Client: The target is the type IV secretion system putative lipoprotein VirB7 from Flavobacterium: MKKILLLFTALFILSSCNMEPDEAPQYNVEFLPADWVIFPQWVEPGHTYEVRVGFTKPNGCYLFDHFVSEKDGNAVVIAIQTMVRLEGECRNYEKENQDEQSFTFSCDESYALANDIYTFKFFTGYDVEGNKTYEQIVIPVKK

The starting minibinder is: SEEERAIIQALGSEFQRLYHEYRREAESEEEFDALYAAGLALYVEALRERGVSEERIEEAAEVARRNRPNLIARRR

The predicted pose of the binder on its target:
Amino acid sequence: MKKILLLFTALFILSSCNMEPDEAPQYNVEFLPADWVIFPQWVEPGHTYEVRVGFTKPNGCYLFDHFVSEKDGNAVVIAIQTMVRLEGECRNYEKENQDEQSFTFSCDESYALANDIYTFKFFTGYDVEGNKTYEQIVIPVKK
Amino acid sequence: SEEERAIIQALGSEFQRLYHEYRREAESEEEFDALYAAGLALYVEALRERGVSEERIEEAAEVARRNRPNLIARRR
Repeated sequence: MKKILLLFTALFILSSCNMEPDEAPQYNVEFLPADWVIFPQWVEPGHTYEVRVGFTKPNGCYLFDHFVSEKDGNAVVIAIQTMVRLEGECRNYEKENQDEQSFTFSCDESYALANDIYTFKFFTGYDVEGNKTYEQIVIPVKK
Repeated sequence: SEEERAIIQALGSEFQRLYHEYRREAESEEEFDALYAAGLALYVEALRERGVSEERIEEAAEVARRNRPNLIARRR
């Protein structure tokens, strides 16, 4: 496994940067809205936590790739990146069109000294005007 | 206590799972509000039954109220 992939589990974002050829004809990249998020009620310095995210795959050609994150002020914005297969038959899911993936994050001890909360914003799709929408989750730090 | 914290985290995650099901099944915001309020009350009572202190129960309830979901995704 490459060093870049190991860093991605610690940072949960970097593993997919340029791992895939850009516009390889075998797939497209698509971001799917989060349907739900399950998160810890609080976090404690030096501990690692799991965050579970549910989403709906339109058909069997969608494969979860990774969570994309970026900073927006004090918040971390998270979106679900999928890879959509261009060839082959796409299985239709009637009862299994939902998927669940998770990431971990660690409550950094230095961060916890200066901050009382973590703020996450999960991409949830678009409003009627075409603007991106997000669900914000605020998780307290217990010191 | 560590046991108290583990109980709160486990039941909190279950409460979150349940209200996402409520959100998917509710036919109106009024129905969801009622289901969410009932679910929160059950979460609080479950914590109390497991011996969680009232101070920690109130803290957990505040986190739940602060993070009442507004996820607007393709639910149907």

Consultant: All structures and binding effects here are computed predictions, so experiments might show something different.

Client: What does the binder replacement Gln9Lys do?

Consultant: Its predicted effect is strongly negative. Gln9, in helix 1, rests against target Pro40 and hydrogen-bonds to the backbone of Gln41 and Trp42. Lysine yields no reliable pose, perhaps because it cannot reproduce the amide's bonding.

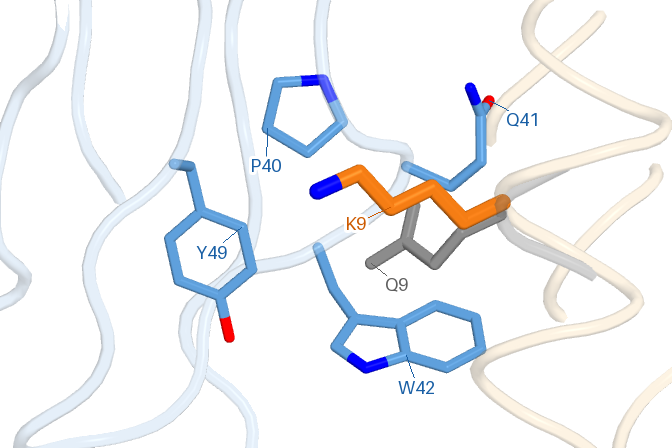
Gln9Lys on the earlier pose, with the old side chain gray, the new orange, and target Pro40, Gln41 and Trp42 blue. Only one of the repeated predictions is pictured each time, with dashes for its possible hydrogen bonds; a bond that most other predictions lack is treated as absent in the text.

Client: And Tyr19Val/His20Tyr/Glu59Tyr?

Consultant: The prediction is neutral, so the starting design stays. Tyr20 keeps histidine's bond to the target's Val37 backbone, while Val19 loses only a marginal contact. Tyr59 trades a salt bridge with target Lys142 for packing against it and Trp42.

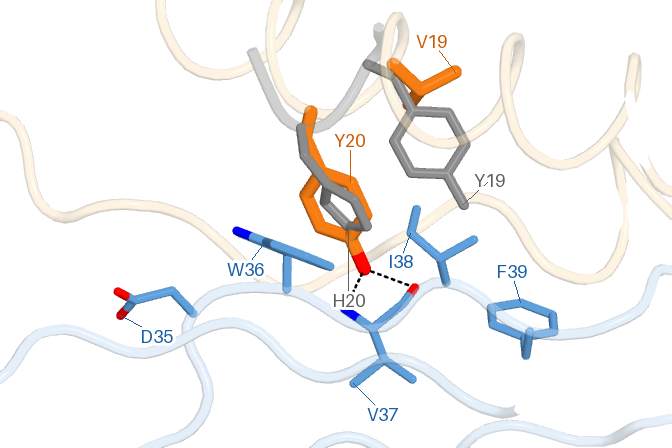
His20Tyr/Tyr19Val beside target Trp36, Val37 and Phe39.

Client: What about Gln16Leu/Leu71Phe/Ala73Arg?

Consultant: Strongly negative in the predictions, with no dependable pose. Leucine's side chain cannot make Gln16's bond to the target's Phe39 backbone, though either loop replacement could also contribute.

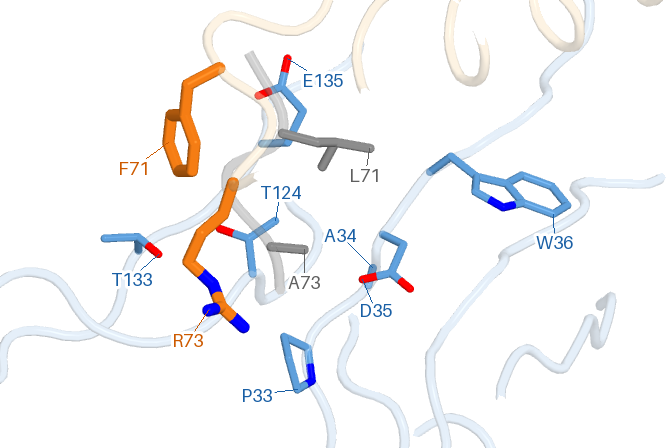
Leu71Phe/Ala73Arg on the earlier pose, near target Asp35 and Thr124.

Client: How does Glu59Asp/Asn67Val/Arg68Tyr fare?

Consultant: The predicted effect is large and negative. The binder shifts, and helix 3 loses both Glu59's salt bridge to target Lys142 and Asn67's bond to the target's Val138 backbone. Neither residue at 68 makes lasting contact.

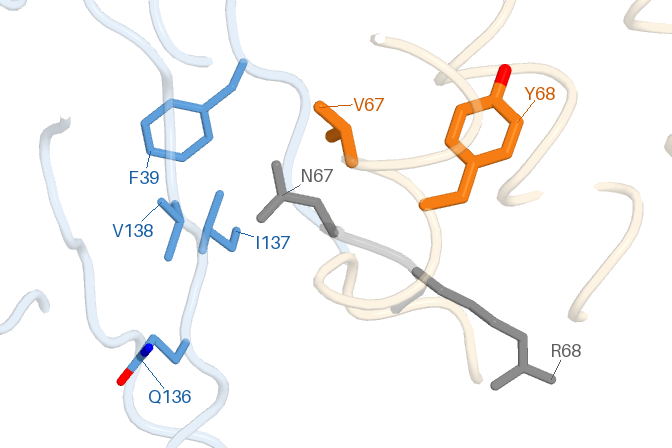
Asn67Val/Arg68Tyr with target Phe39, Ile137 and Val138.

Client: And Gly12Tyr/Val63Leu?

Consultant: The predicted effect is positive, making this the best design so far. Where glycine only grazes target Gln41, Tyr12 lies against it and Pro40, plausibly filling empty space. Leu63 keeps valine's partners, target Gln41 and Pro140. The binder repositions, and its Tyr43 and Ala60 bond to Gln41. Neither replacement earns credit alone.

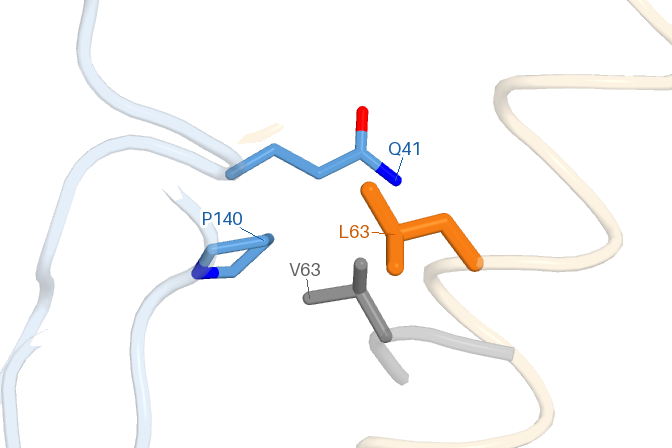
Val63Leu beside target Gln41 and Pro140.

Client: What does Ala64Arg/Ile72His do to that design?

Consultant: It is predicted to be strongly negative. Arg64 gains a hydrogen bond to target Gln41, but the pose moves and His72 loses isoleucine's packing around target Trp36, Thr124 and Glu135. That loop position may need a hydrophobic side chain.

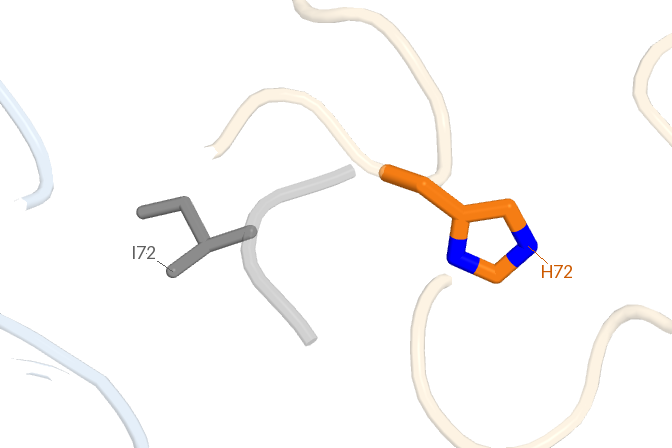
Ile72His, with the old binder superimposed on the new pose.

Client: And Tyr12Asp/Ala64Asp/Ala73Gln?

Consultant: This round's prediction is negative. Asp12 hydrogen-bonds to target Gln41 but gives up Pro40, and the shifted binder loses its Gln9 and Tyr43 bonds to Gln41. The other replacements make little or no contact.

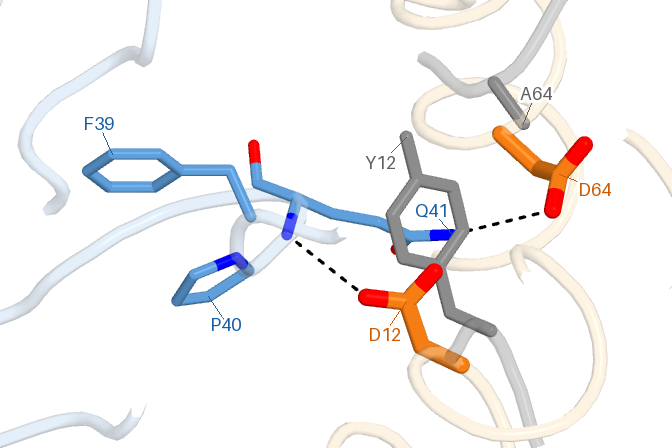
Tyr12Asp/Ala64Asp near target Pro40 and Gln41.

Client: What about Ala73Leu alone?

Consultant: The predicted effect is strongly negative. Ala73 merely brushes target Asp35, and leucine leaves no trustworthy pose, suggesting little room for bulk here.

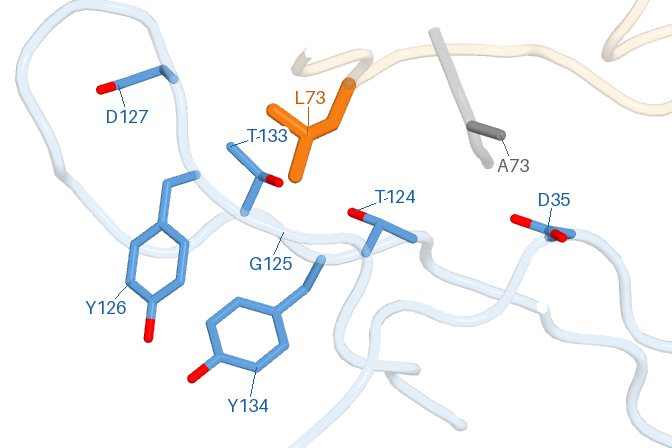
Ala73Leu on the earlier pose, near target Asp35 and Thr124.

Client: And Gln9Glu/His20Tyr/Ile72Val?

Consultant: The prediction is strongly negative, and the binder's placement becomes uncertain. Glutamate lacks Gln9's ability to donate a side-chain hydrogen bond to the target backbone, a plausible cause that this combination cannot isolate.

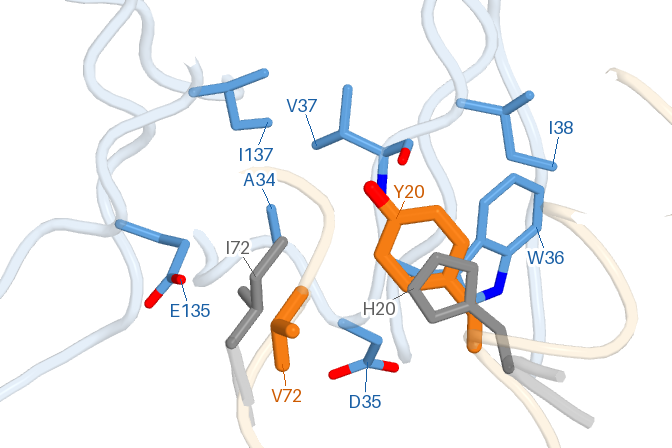
Ile72Val/His20Tyr on the earlier pose, beside target Trp36 and Val37.

Client: How about Leu11Ile/Pro69Ala/Ala73Gly?

Consultant: A positive predicted effect, so all three carry forward. Position 11 stays off the interface, while Ala69 and Gly73 only skim the target. However, binder Gln16, His20 and Asn67 gain bonds to the target backbone. Removing proline and adding glycine may let the chain settle more comfortably.

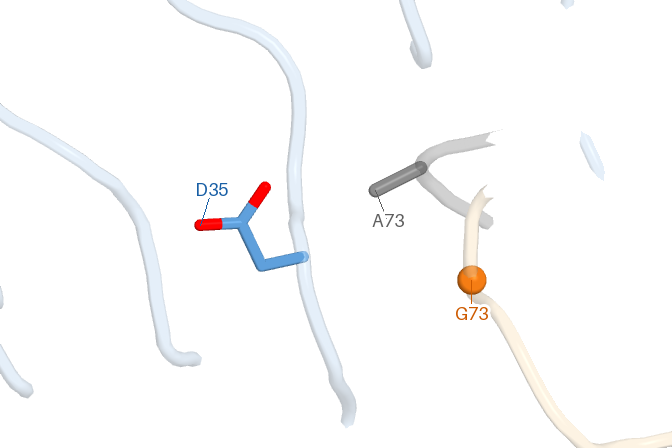
Ala73Gly beside target Asp35.

Client: And Gln9His/Ser13Lys?

Consultant: The predicted effect is negative. Lys13 exchanges serine's hydrogen bond to target Arg52 for a salt bridge with Glu50. His9 touches target Trp42 and Tyr49 but lacks glutamine's backbone bonds, probably the costlier change.

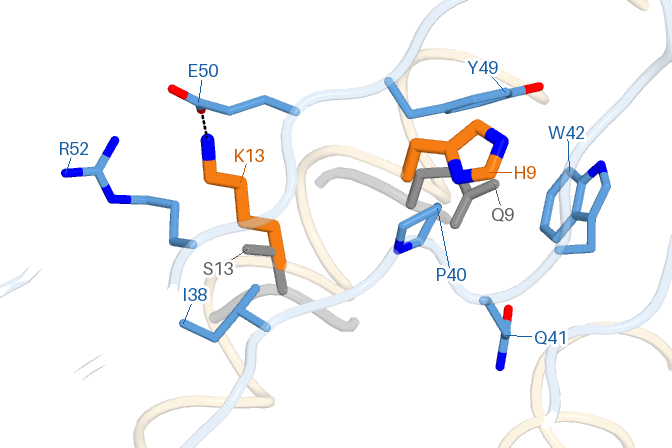
Gln9His/Ser13Lys near target Trp42, Tyr49 and Glu50.

Client: What comes of Arg17Gln/Glu59Leu/Ala60Phe?

Consultant: A negative prediction. Gln17 escapes the like charge of target Arg52 but loses Trp36 packing and the Glu100 salt bridge. Leu59 drops the bridge to target Lys142. Phe60's added packing against target Gln41 apparently does not compensate.

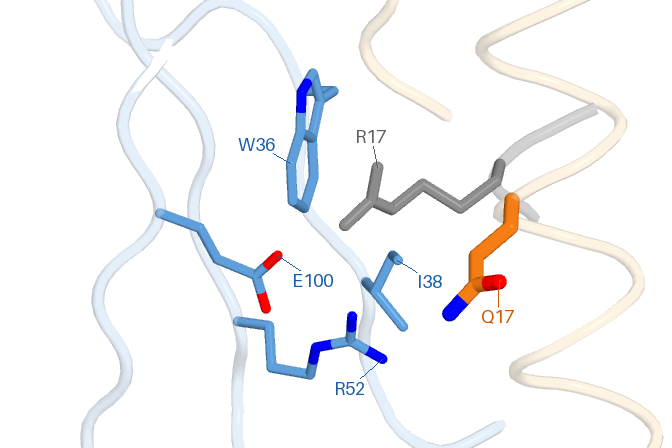
Arg17Gln among target Trp36, Ile38, Arg52 and Glu100.

Client: And Tyr19Phe?

Consultant: Its predicted effect is positive, and it joins the best design so far. Neither ring contacts the target steadily, so direct contacts do not explain the gain. Elsewhere, binder Arg74 gains a backbone-to-backbone bond with target Asp35, while binder Glu59 loses its salt bridge.

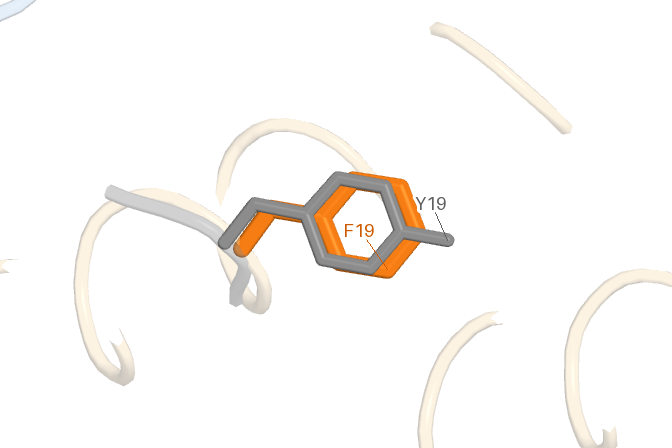
Tyr19Phe on the binder.

Client: What about Gln9Leu/Asn70Trp?

Consultant: The modelled effect is strongly negative. Both new side chains pack against the target, but Gln9's bonds to the target backbone disappear, as does Asn70's to target Val138. Hydrophobic contact seems a poor substitute.

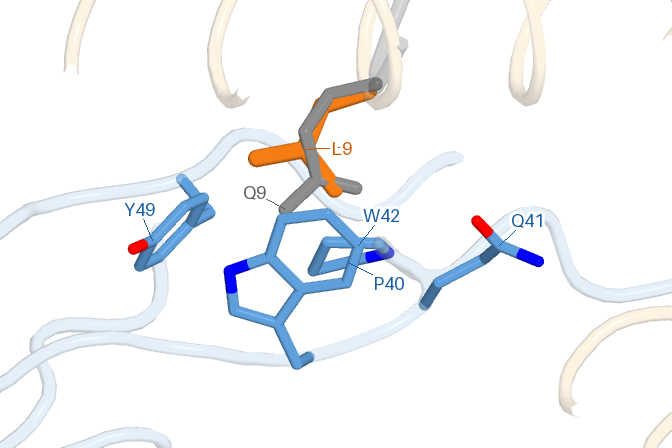
Gln9Leu beside target Pro40, Gln41 and Trp42.

Client: And His20Leu/Ile72Val?

Consultant: This comes out negative in the predictions. Leu20 still touches target Trp36 but loses histidine's bond to Val37. Val72 keeps isoleucine's partners and adds a backbone bond to target Val37, making position 20 the likelier cause.

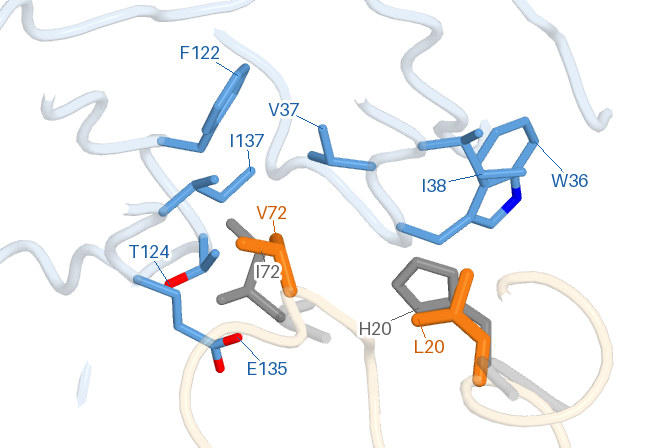
Ile72Val/His20Leu near target Trp36, Val37 and Phe122.

Client: How does Ile8Leu/His20Arg/Gly73Asn do?

Consultant: Its predicted effect is strongly negative. Leu8 retains contact with target Trp42. Position 20, however, loses its bond to target Val37, and position 73 its backbone bond to target Glu135; either loss could matter.

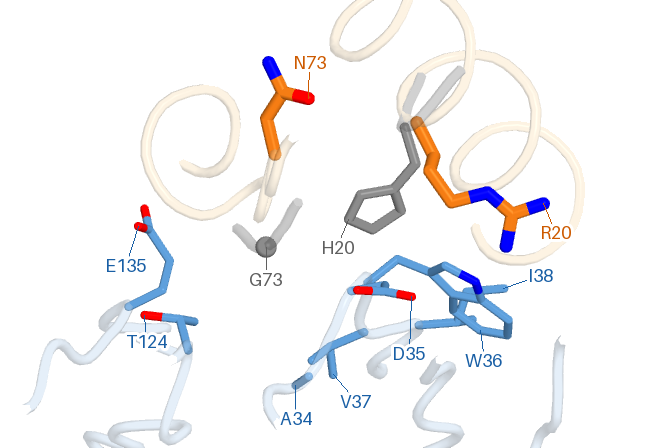
His20Arg/Gly73Asn with target Asp35, Trp36 and Glu135.

Client: And Tyr12Phe/Leu63Phe/Asn70His?

Consultant: A large negative effect is predicted. Phe12 preserves tyrosine's packing, but Phe63 loses target Trp42, and His70 bonds to the target backbone at Pro40 instead of Val138. The larger side chains may fit poorly along helix 3.

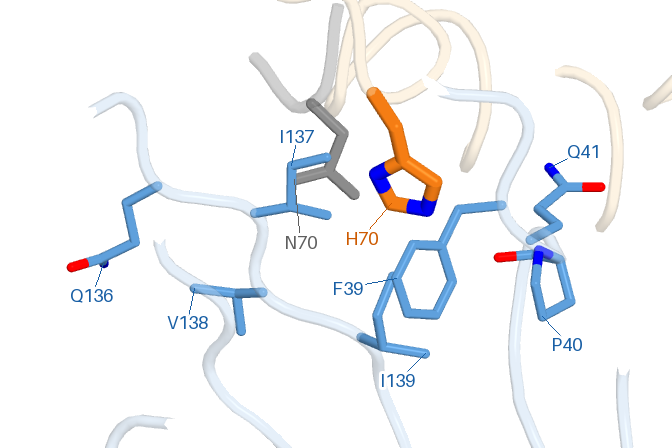
Asn70His near target Pro40, Ile137 and Val138.

Client: What about Asn70Lys alone?

Consultant: The prediction is strongly negative. Asparagine lies against target Ile137 and bonds to the Val138 backbone; lysine does neither. A short amide seems to suit this strand.

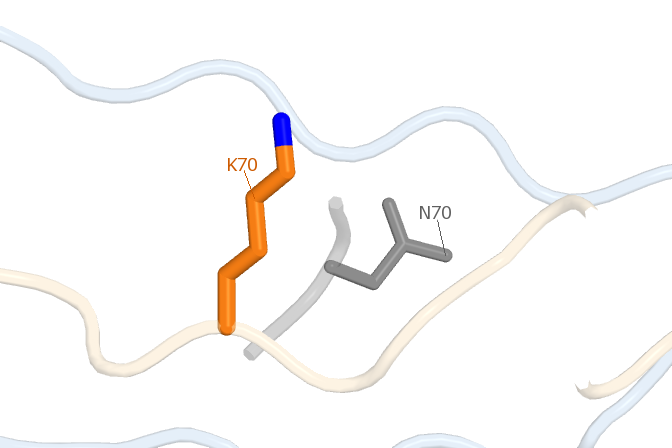
Asn70Lys, with the old binder superimposed on the new pose.

Client: Which design is best overall?

Consultant: The one carrying Leu11Ile/Gly12Tyr/Tyr19Phe/Val63Leu/Pro69Ala/Ala73Gly. Its predicted effect relative to the start is strongly positive, with a confidently modelled interface: SEEERAIIQAIYSEFQRLFHEYRREAESEEEFDALYAAGLALYVEALRERGVSEERIEEAAELARRNRANLIGRRR

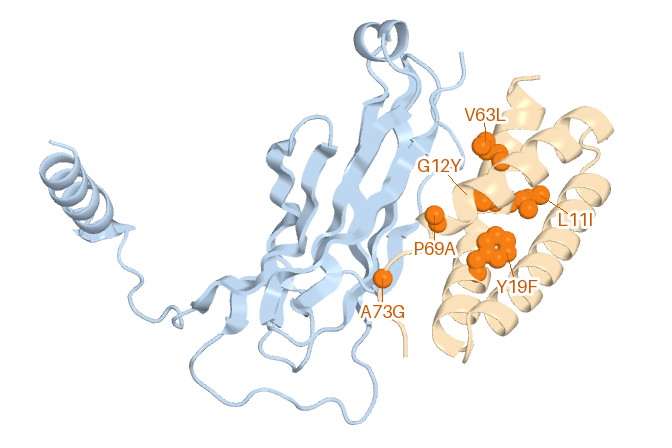
The final complex, with the target pale blue, the binder pale orange and the replaced side chains as orange spheres.

Client: What does this target want from a binder?

Consultant: The predictions favor polar side chains that reach its backbone: binder Gln9 to target Gln41 and Trp42, Gln16 to Phe39, His20 to Val37, Asn67 to Gln41, and Asn70 to Val138. Around these, they favor binder Tyr12 and Leu63 packing against target Gln41, an aliphatic residue at 72 against target Val37, Phe122 and Ile137, and binder Arg17 pairing with target Glu100. Off the interface, phenylalanine is preferred to tyrosine at binder position 19. They argue against bulk at binder position 73, and against exchanging the amides at 9 and 70 for charged, aromatic or hydrophobic side chains.